The target was a thioredoxin domain-containing protein from Candidatus Ruthturnera calyptogenae.

Target sequence: MFPNVEGRDFYSNESVLLSDLFSDKVSLVNVWASWCVTCRQEHQMMMNIANNKDLLLIGINYKDTKVDGKRYLEMLGNPFDVILFDPNGKIGLDLGVYATPETFLVNQQGVILHKHIGAIDSKVWEEGFIPHIKKKVI

Starting nanobody, numbered sequentially along the chain: DVQLQESGGGLVQAGGSLRLSCAASGSIDDMIVMGWWRQAPGKEREFVARILLGRPVSLADSVKGRFTISIDSAENTLALQMNRLKPEDTAVYYCFARDSGRYWGQGTQVTVSS

In silico complex, binder last:
Amino acid sequence: MFPNVEGRDFYSNESVLLSDLFSDKVSLVNVWASWCVTCRQEHQMMMNIANNKDLLLIGINYKDTKVDGKRYLEMLGNPFDVILFDPNGKIGLDLGVYATPETFLVNQQGVILHKHIGAIDSKVWEEGFIPHIKKKVI
Amino acid sequence: DVQLQESGGGLVQAGGSLRLSCAASGSIDDMIVMGWWRQAPGKEREFVARILLGRPVSLADSVKGRFTISIDSAENTLALQMNRLKPEDTAVYYCFARDSGRYWGQGTQVTVSS
């Protein structure tokens, strides 16, 4: 079960409850930071994944500053629909995350369908994540 | 490929109002995210407002109570109503939308004189 996490929106600074975001689409929750080398290595993959209309992409900006996080996204592109700011790592702690990147696939009921620690490459994506997303065949 | 075109920018006195519009070449009802960003000279691009999956808006603290974001499905446009404008609101305003791709408009200049 994905924890009932409340945090501040990276841009608006409004309080956000993550469970409110899951309602209509399967969500990909990616924990990242501007100082994270492995996050940079997966960034193009995250940008490609963000073109999936069936997914809501949620970023958790882990133990970072807004200045550095914003610069990172300006330089590399922003794949996220919503980002929560986690400057002290409190959201990461609630998720059981202590390293970046880490990625969760979460359904509309908050159930974790898949979790991956480390960079997502094509093999991880196709074998671990895609089976839970492309189940809509009728 | 969706194309976005902003309109409604211009010069306005402080305390005045403007309404920006963003026309889309595809249906805006299918967008996951629609929103407005702005960039003043020499500054980073700054978040202004967002509609997520048709849900209630998120607004930057600096514009809360003054700006309103809305969708006009009949006109297939995203609107930003800007009231009680301040010189610090001077910027190029960009429309953003996301479905299976991510799209930016070319921007419209808003200039607020003191």

All structures and effects on binding described here were computed predictions, not laboratory measurements.

The first mutant combined p.Leu53Phe, p.Leu59Asp and p.Arg102Gly, and was predicted to associate with the target far less readily than the reference, initially the starting design. In CDR2, Leu53 had grazed target Lys25, and Leu59 target Ser12 and Glu14, while Arg102 in CDR3 had hydrogen-bonded to target Asn51. Glycine cannot supply that side-chain bond, but no reliable complex emerged and no single substitution could be blamed.

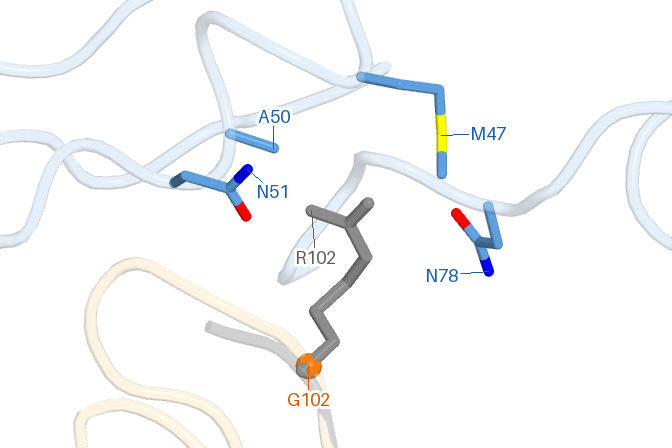
Close-up of p.Arg102Gly laid onto the reference pose, with the old side chain gray, the new residue orange and target Met47, Ala50, Asn51 and Asn78 blue. Here and below, any dashes link polar atoms that lie close in one sampled model; the text counts only contacts that most of the models share.

The CDR2 substitution p.Val57Thr was predicted to be affinity-enhancing, and this mutant became the reference. Threonine keeps valine's branched shape while exchanging a methyl for a hydroxyl, and both residues only brushed target Glu14. Elsewhere, binder Ser58 gained a hydrogen bond to that glutamate, and framework Glu44 formed a salt bridge with target Arg71, suggesting an indirect benefit.

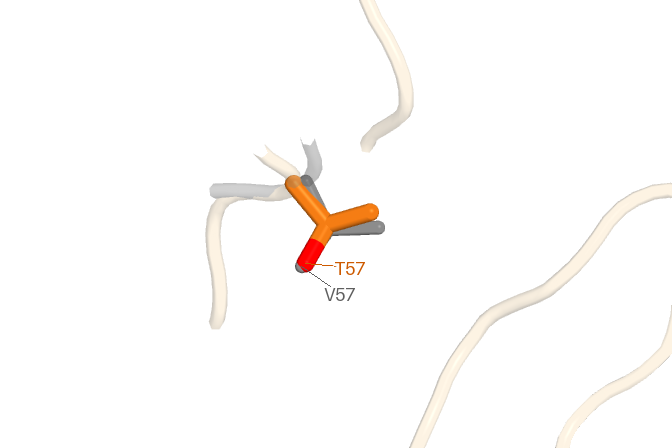
Close-up of p.Val57Thr, with no target residue near enough to be drawn.

With p.Arg55Trp in place, modelled binding was far weaker than for the reference. Arg55 in CDR2 had formed a hydrogen bond to the backbone of target Asp20 and a salt bridge with target Asp24. The mutant could not be placed with confidence, possibly because a bulky, rigid ring fitted poorly against this acidic stretch.

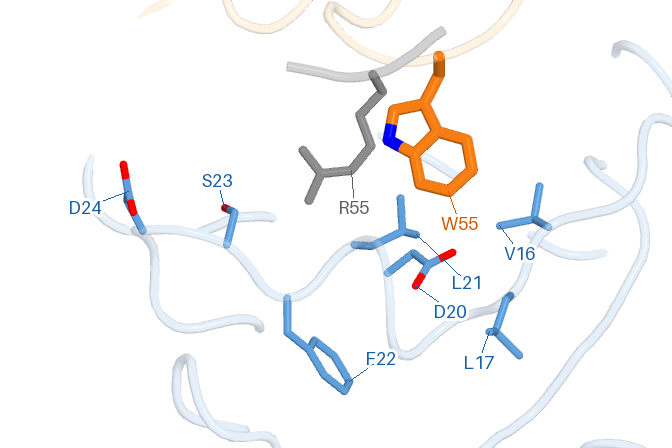
Close-up of p.Arg55Trp with target residues including Asp20, Leu21, Ser23 and Asp24.

For this binder, p.Asp99Tyr was predicted to help binding, and it joined Thr57 in the reference. Asp99 in CDR3 had made only marginal contact with target Ala50 and Lys53, whereas tyrosine packed against that lysine. An aromatic ring can lie along the hydrocarbon part of a lysine side chain, which may explain the gain. The salt bridge between binder Glu44 and target Arg71 disappeared, so it seemed dispensable.

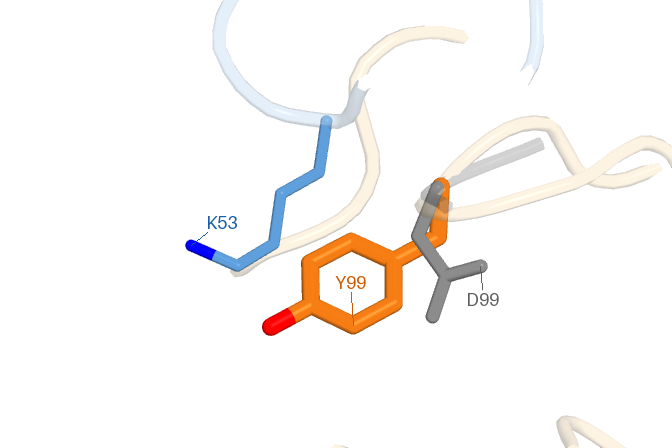
Close-up of p.Asp99Tyr with target Lys53.

There was reason to expect that p.Ile32Arg, p.Leu53Arg and p.Ser58Lys together made binding far weaker. In the reference, Ile32 in CDR1 rested against target Lys25 and Lys53, binder Leu53 against target Leu56, and binder Ser58 hydrogen-bonded to target Glu14. No dependable binding mode was found for the mutant. Replacing hydrophobic side chains with positive ones near the target's lysines may have been unfavorable, although the substitutions were not tested separately.

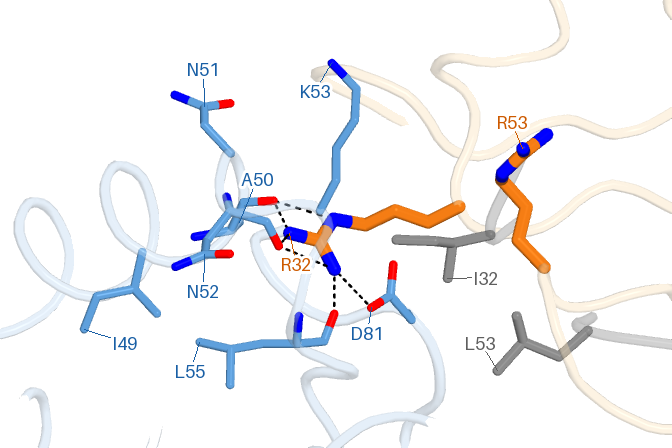
Close-up of p.Ile32Arg and p.Leu53Arg with target residues including Lys53, Leu55 and Asp81.

The p.Arg98Lys mutant was predicted to associate far less readily than the reference. Arg98 in CDR3 had hydrogen-bonded to the target backbone at Ala50, Asn52 and Leu55, while packing against target Asp81 and forming a salt bridge with it. Lysine preserved the interactions with target Asp81 and Ala50 but lost the other backbone bonds. Positive charge alone therefore appeared insufficient, probably because arginine's broad guanidinium group could reach several carbonyls at once.

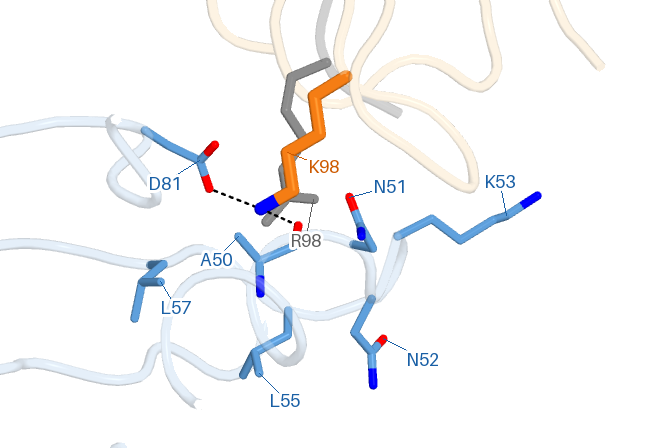
Close-up of p.Arg98Lys with target residues including Ala50, Asn52, Leu55 and Asp81.

The combination of p.Ser58His, p.Tyr99Glu and p.Gly101Asn was computed to be strongly affinity-reducing. Binder His58 packed against target Glu14 in place of serine's hydrogen bond. In CDR3, Glu99 gave up tyrosine's packing against target Lys53, and Asn101 made no stable contact. Binder Arg55 and Lys64 also lost backbone bonds to target Asp20 and Ser12, respectively. New contacts from binder Arg50 to target Val82 and binder Arg102 to target Pro79 apparently did not compensate.

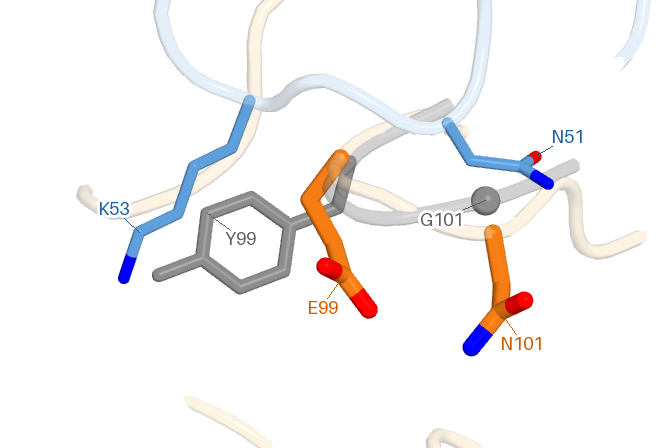
Close-up of p.Tyr99Glu and p.Gly101Asn with target Asn51 and Lys53.

With p.Arg55Ser in place, predicted binding was about the same as for the reference, which was retained. There, binder Arg55 hydrogen-bonded to target Ser23 and the backbone of target Asp20 and Leu21, and also packed against that leucine. Serine merely skimmed target Asp20 and Leu21. The contacts did not explain why these losses cost so little, but the contrast with tryptophan suggested that the site tolerated a small side chain better than a large ring.

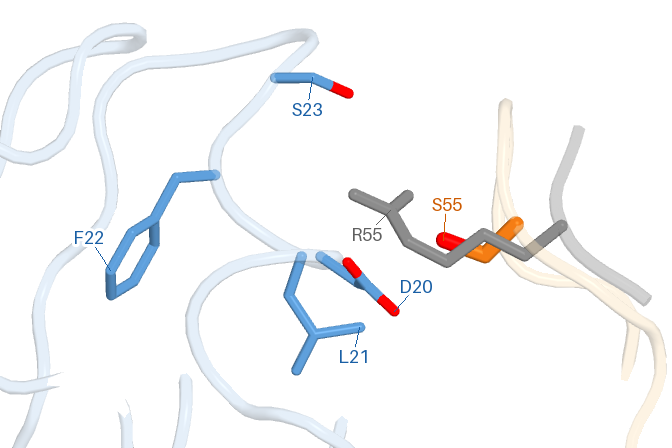
Close-up of p.Arg55Ser with target Asp20, Leu21, Phe22 and Ser23.

For this binder, p.Val33Asn in CDR1 was binding-neutral in the prediction and was not carried forward. Asparagine kept valine's packing against target Asp81 and added a hydrogen bond to its backbone, while binder Arg98 lost its packing on the same residue. These changes may have offset each other, or the new bond may only have repaid the cost of removing water from the amide.

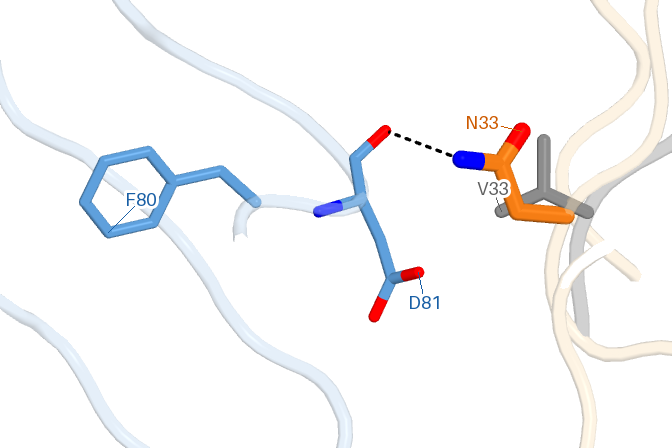
Close-up of p.Val33Asn with target Phe80 and Asp81.

The substitution p.Leu52Tyr was expected to make binding far weaker than for the reference. Both residues at this CDR2 position packed against Val82 on a target strand, but the mutant lost the hydrogen bond between binder Ser58 and target Glu14. The larger ring may have displaced the loop, although the contacts only partly accounted for so large an effect.

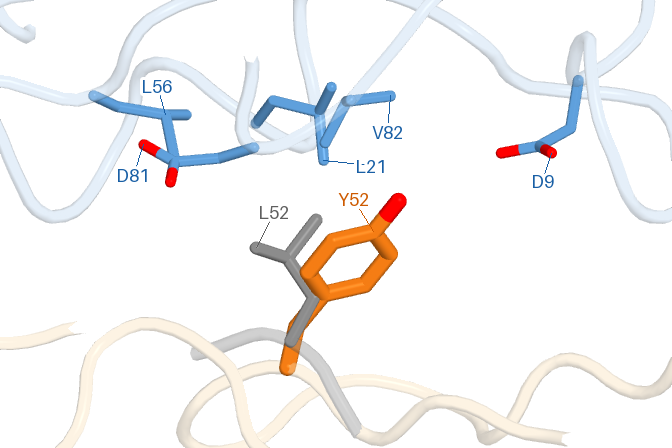
Close-up of p.Leu52Tyr with target Asp9, Leu21, Leu56, Asp81 and Val82.

The mutant carrying p.Arg50His, p.Leu59Gln and p.Arg102Thr was predicted to associate much less readily than the reference, and its position on the target was uncertain. In CDR2, Arg50 had formed a salt bridge with target Asp9 and Leu59 had made only glancing contacts, while Arg102 in CDR3 had lain against target Met47. Histidine, being shorter and mostly uncharged, would probably not sustain the salt bridge, but its contribution was not isolated.

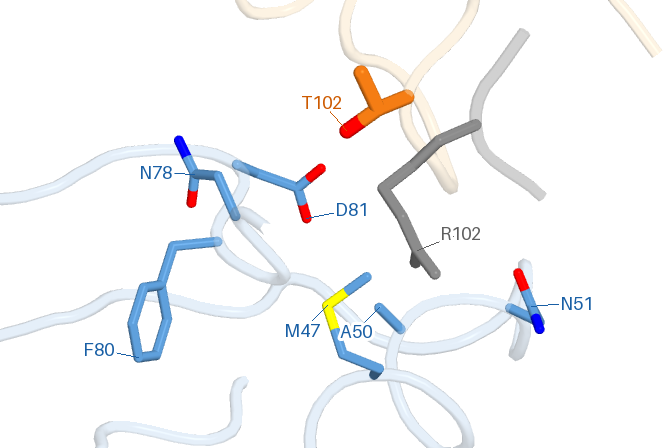
Close-up of p.Arg102Thr with target residues including Met47, Asn51 and Asn78.

Together, p.Leu52Val, p.Arg55Pro and p.Arg98Lys were predicted to be strongly affinity-reducing, and yielded no trustworthy complex. Valine shortened the side chain that had met target Val82, and proline removed the hydrogen-bond donors facing target Asp20, Leu21 and Ser23 while constraining CDR2. Since lysine at binder position 98 had been damaging alone, this mutant revealed little about the other two substitutions.

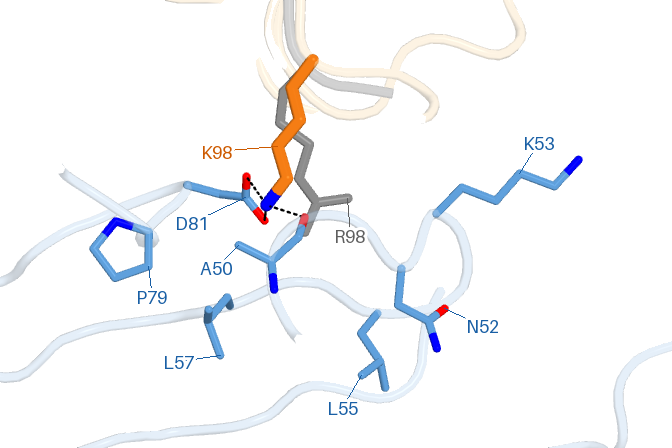
Close-up of p.Arg98Lys with target residues including Ala50, Asn52, Leu55, Pro79 and Asp81.

With p.Ile32Gly, p.Leu59Thr and p.Arg98Asn in place, computed binding was far weaker than for the reference. Binder Gly32 lost the packing against target Lys25 and Lys53, and binder Thr59 remained peripheral. Binder Asn98 hydrogen-bonded to the target at Lys25, Asp81 and the Leu55 backbone, but lacked arginine's salt bridge and other backbone bonds. Target Glu14 lost its hydrogen bond from binder Ser58 and its salt bridge with binder Lys64, and binder Tyr99 no longer packed against target Lys53. These scattered losses apparently outweighed new contacts with target Leu21 and Pro79.

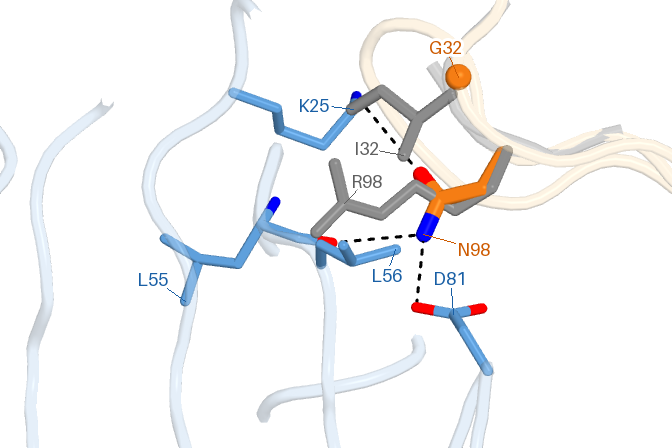
Close-up of p.Arg98Asn and p.Ile32Gly, with the reference binder laid onto the mutant pose beside target Lys25, Leu55, Leu56 and Asp81.

For this binder, p.Pro56Ile, p.Ser100Asp and p.Arg102Gln were jointly predicted to help binding, and all three entered the reference. Ile56 in CDR2 came into slight contact with target Leu21, and Asp100 in CDR3, like serine, only grazed target Asn51 and Lys53. Binder Gln102 exchanged arginine's packing against target Met47 for a hydrogen bond to the backbone of target Asn78. Binder Leu52 and Leu53 gained packing against target Asp81 and Asp24, respectively, while binder Arg55 and Arg98 lost some of theirs. The amide may have suited the target loop, or removing proline may have let CDR2 settle closer, but no substitution could be credited alone.

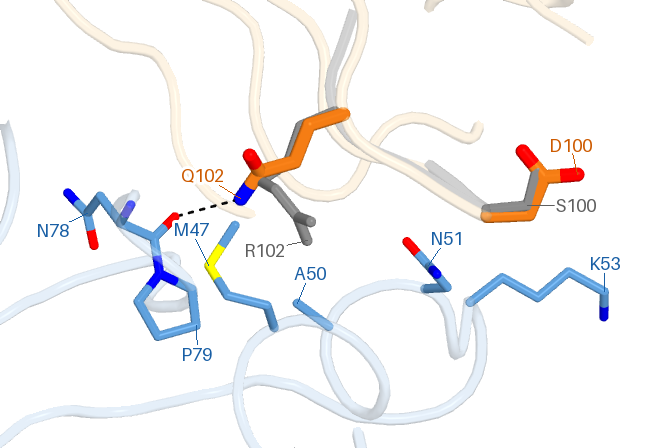
Close-up of p.Arg102Gln and p.Ser100Asp with target residues including Met47, Asn51, Lys53 and Asn78.

There was reason to expect that p.Asp100Glu made binding neither stronger nor weaker, and the reference was kept. Both acidic side chains made only faint contact with target Asn51 and Lys53, suggesting that extra reach offered nothing at this CDR3 position.

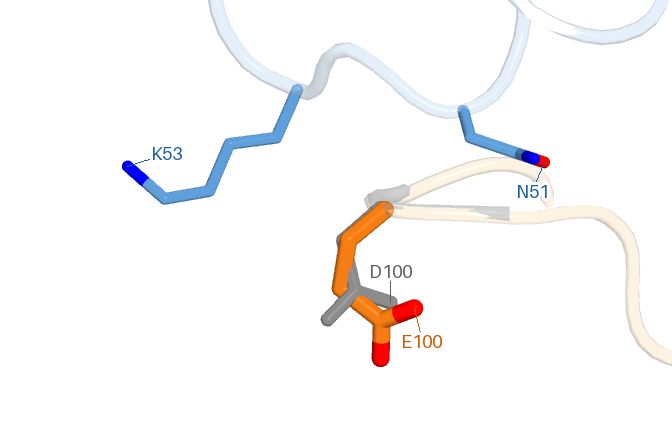
Close-up of p.Asp100Glu with target Asn51 and Lys53.

The best design overall carried p.Pro56Ile, p.Val57Thr, p.Asp99Tyr, p.Ser100Asp and p.Arg102Gln. It was predicted to bind far better than the starting nanobody, with a confidently modelled interface.

Final sequence: DVQLQESGGGLVQAGGSLRLSCAASGSIDDMIVMGWWRQAPGKEREFVARILLGRITSLADSVKGRFTISIDSAENTLALQMNRLKPEDTAVYYCFARYDGQYWGQGTQVTVSS

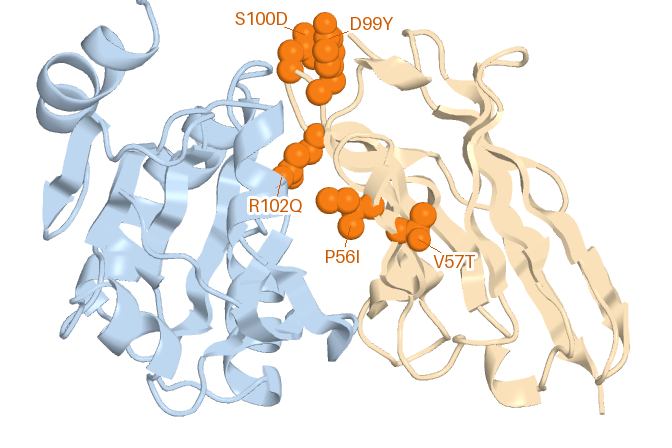
The whole final complex, with the target pale blue, the binder pale orange and side chains that differ from the start as orange spheres.

The predictions most clearly favored arginine at binder position 98, where it paired with target Asp81 and bonded to the target backbone at Ala50, Asn52 and Leu55. They also favored tyrosine at binder position 99, against target Lys53, and threonine at binder position 57. The binder's Ile56, Asp100 and Gln102 were supported only as a set. Aliphatic side chains at binder positions 32, 33, 52 and 53 covered a target patch that included Leu21, Lys25, Leu56, Asp81 and Val82, although position 33 also accepted asparagine. The target's acidic strands took polar partners, with Asp9 meeting binder Arg50 and Glu14 meeting binder Ser58 and Lys64. Framework Trp37 and Phe47 packed against target Tyr11 but were never varied.

The predictions disfavored lysine at binder position 98 and the large aromatic rings tried at binder positions 52 and 55, although serine was tolerated at 55. Mutants that replaced binder Ile32, Arg50, Leu53, Ser58 or Leu59 also fared poorly, but each carried several substitutions, so the case for preserving any one of these residues was less certain.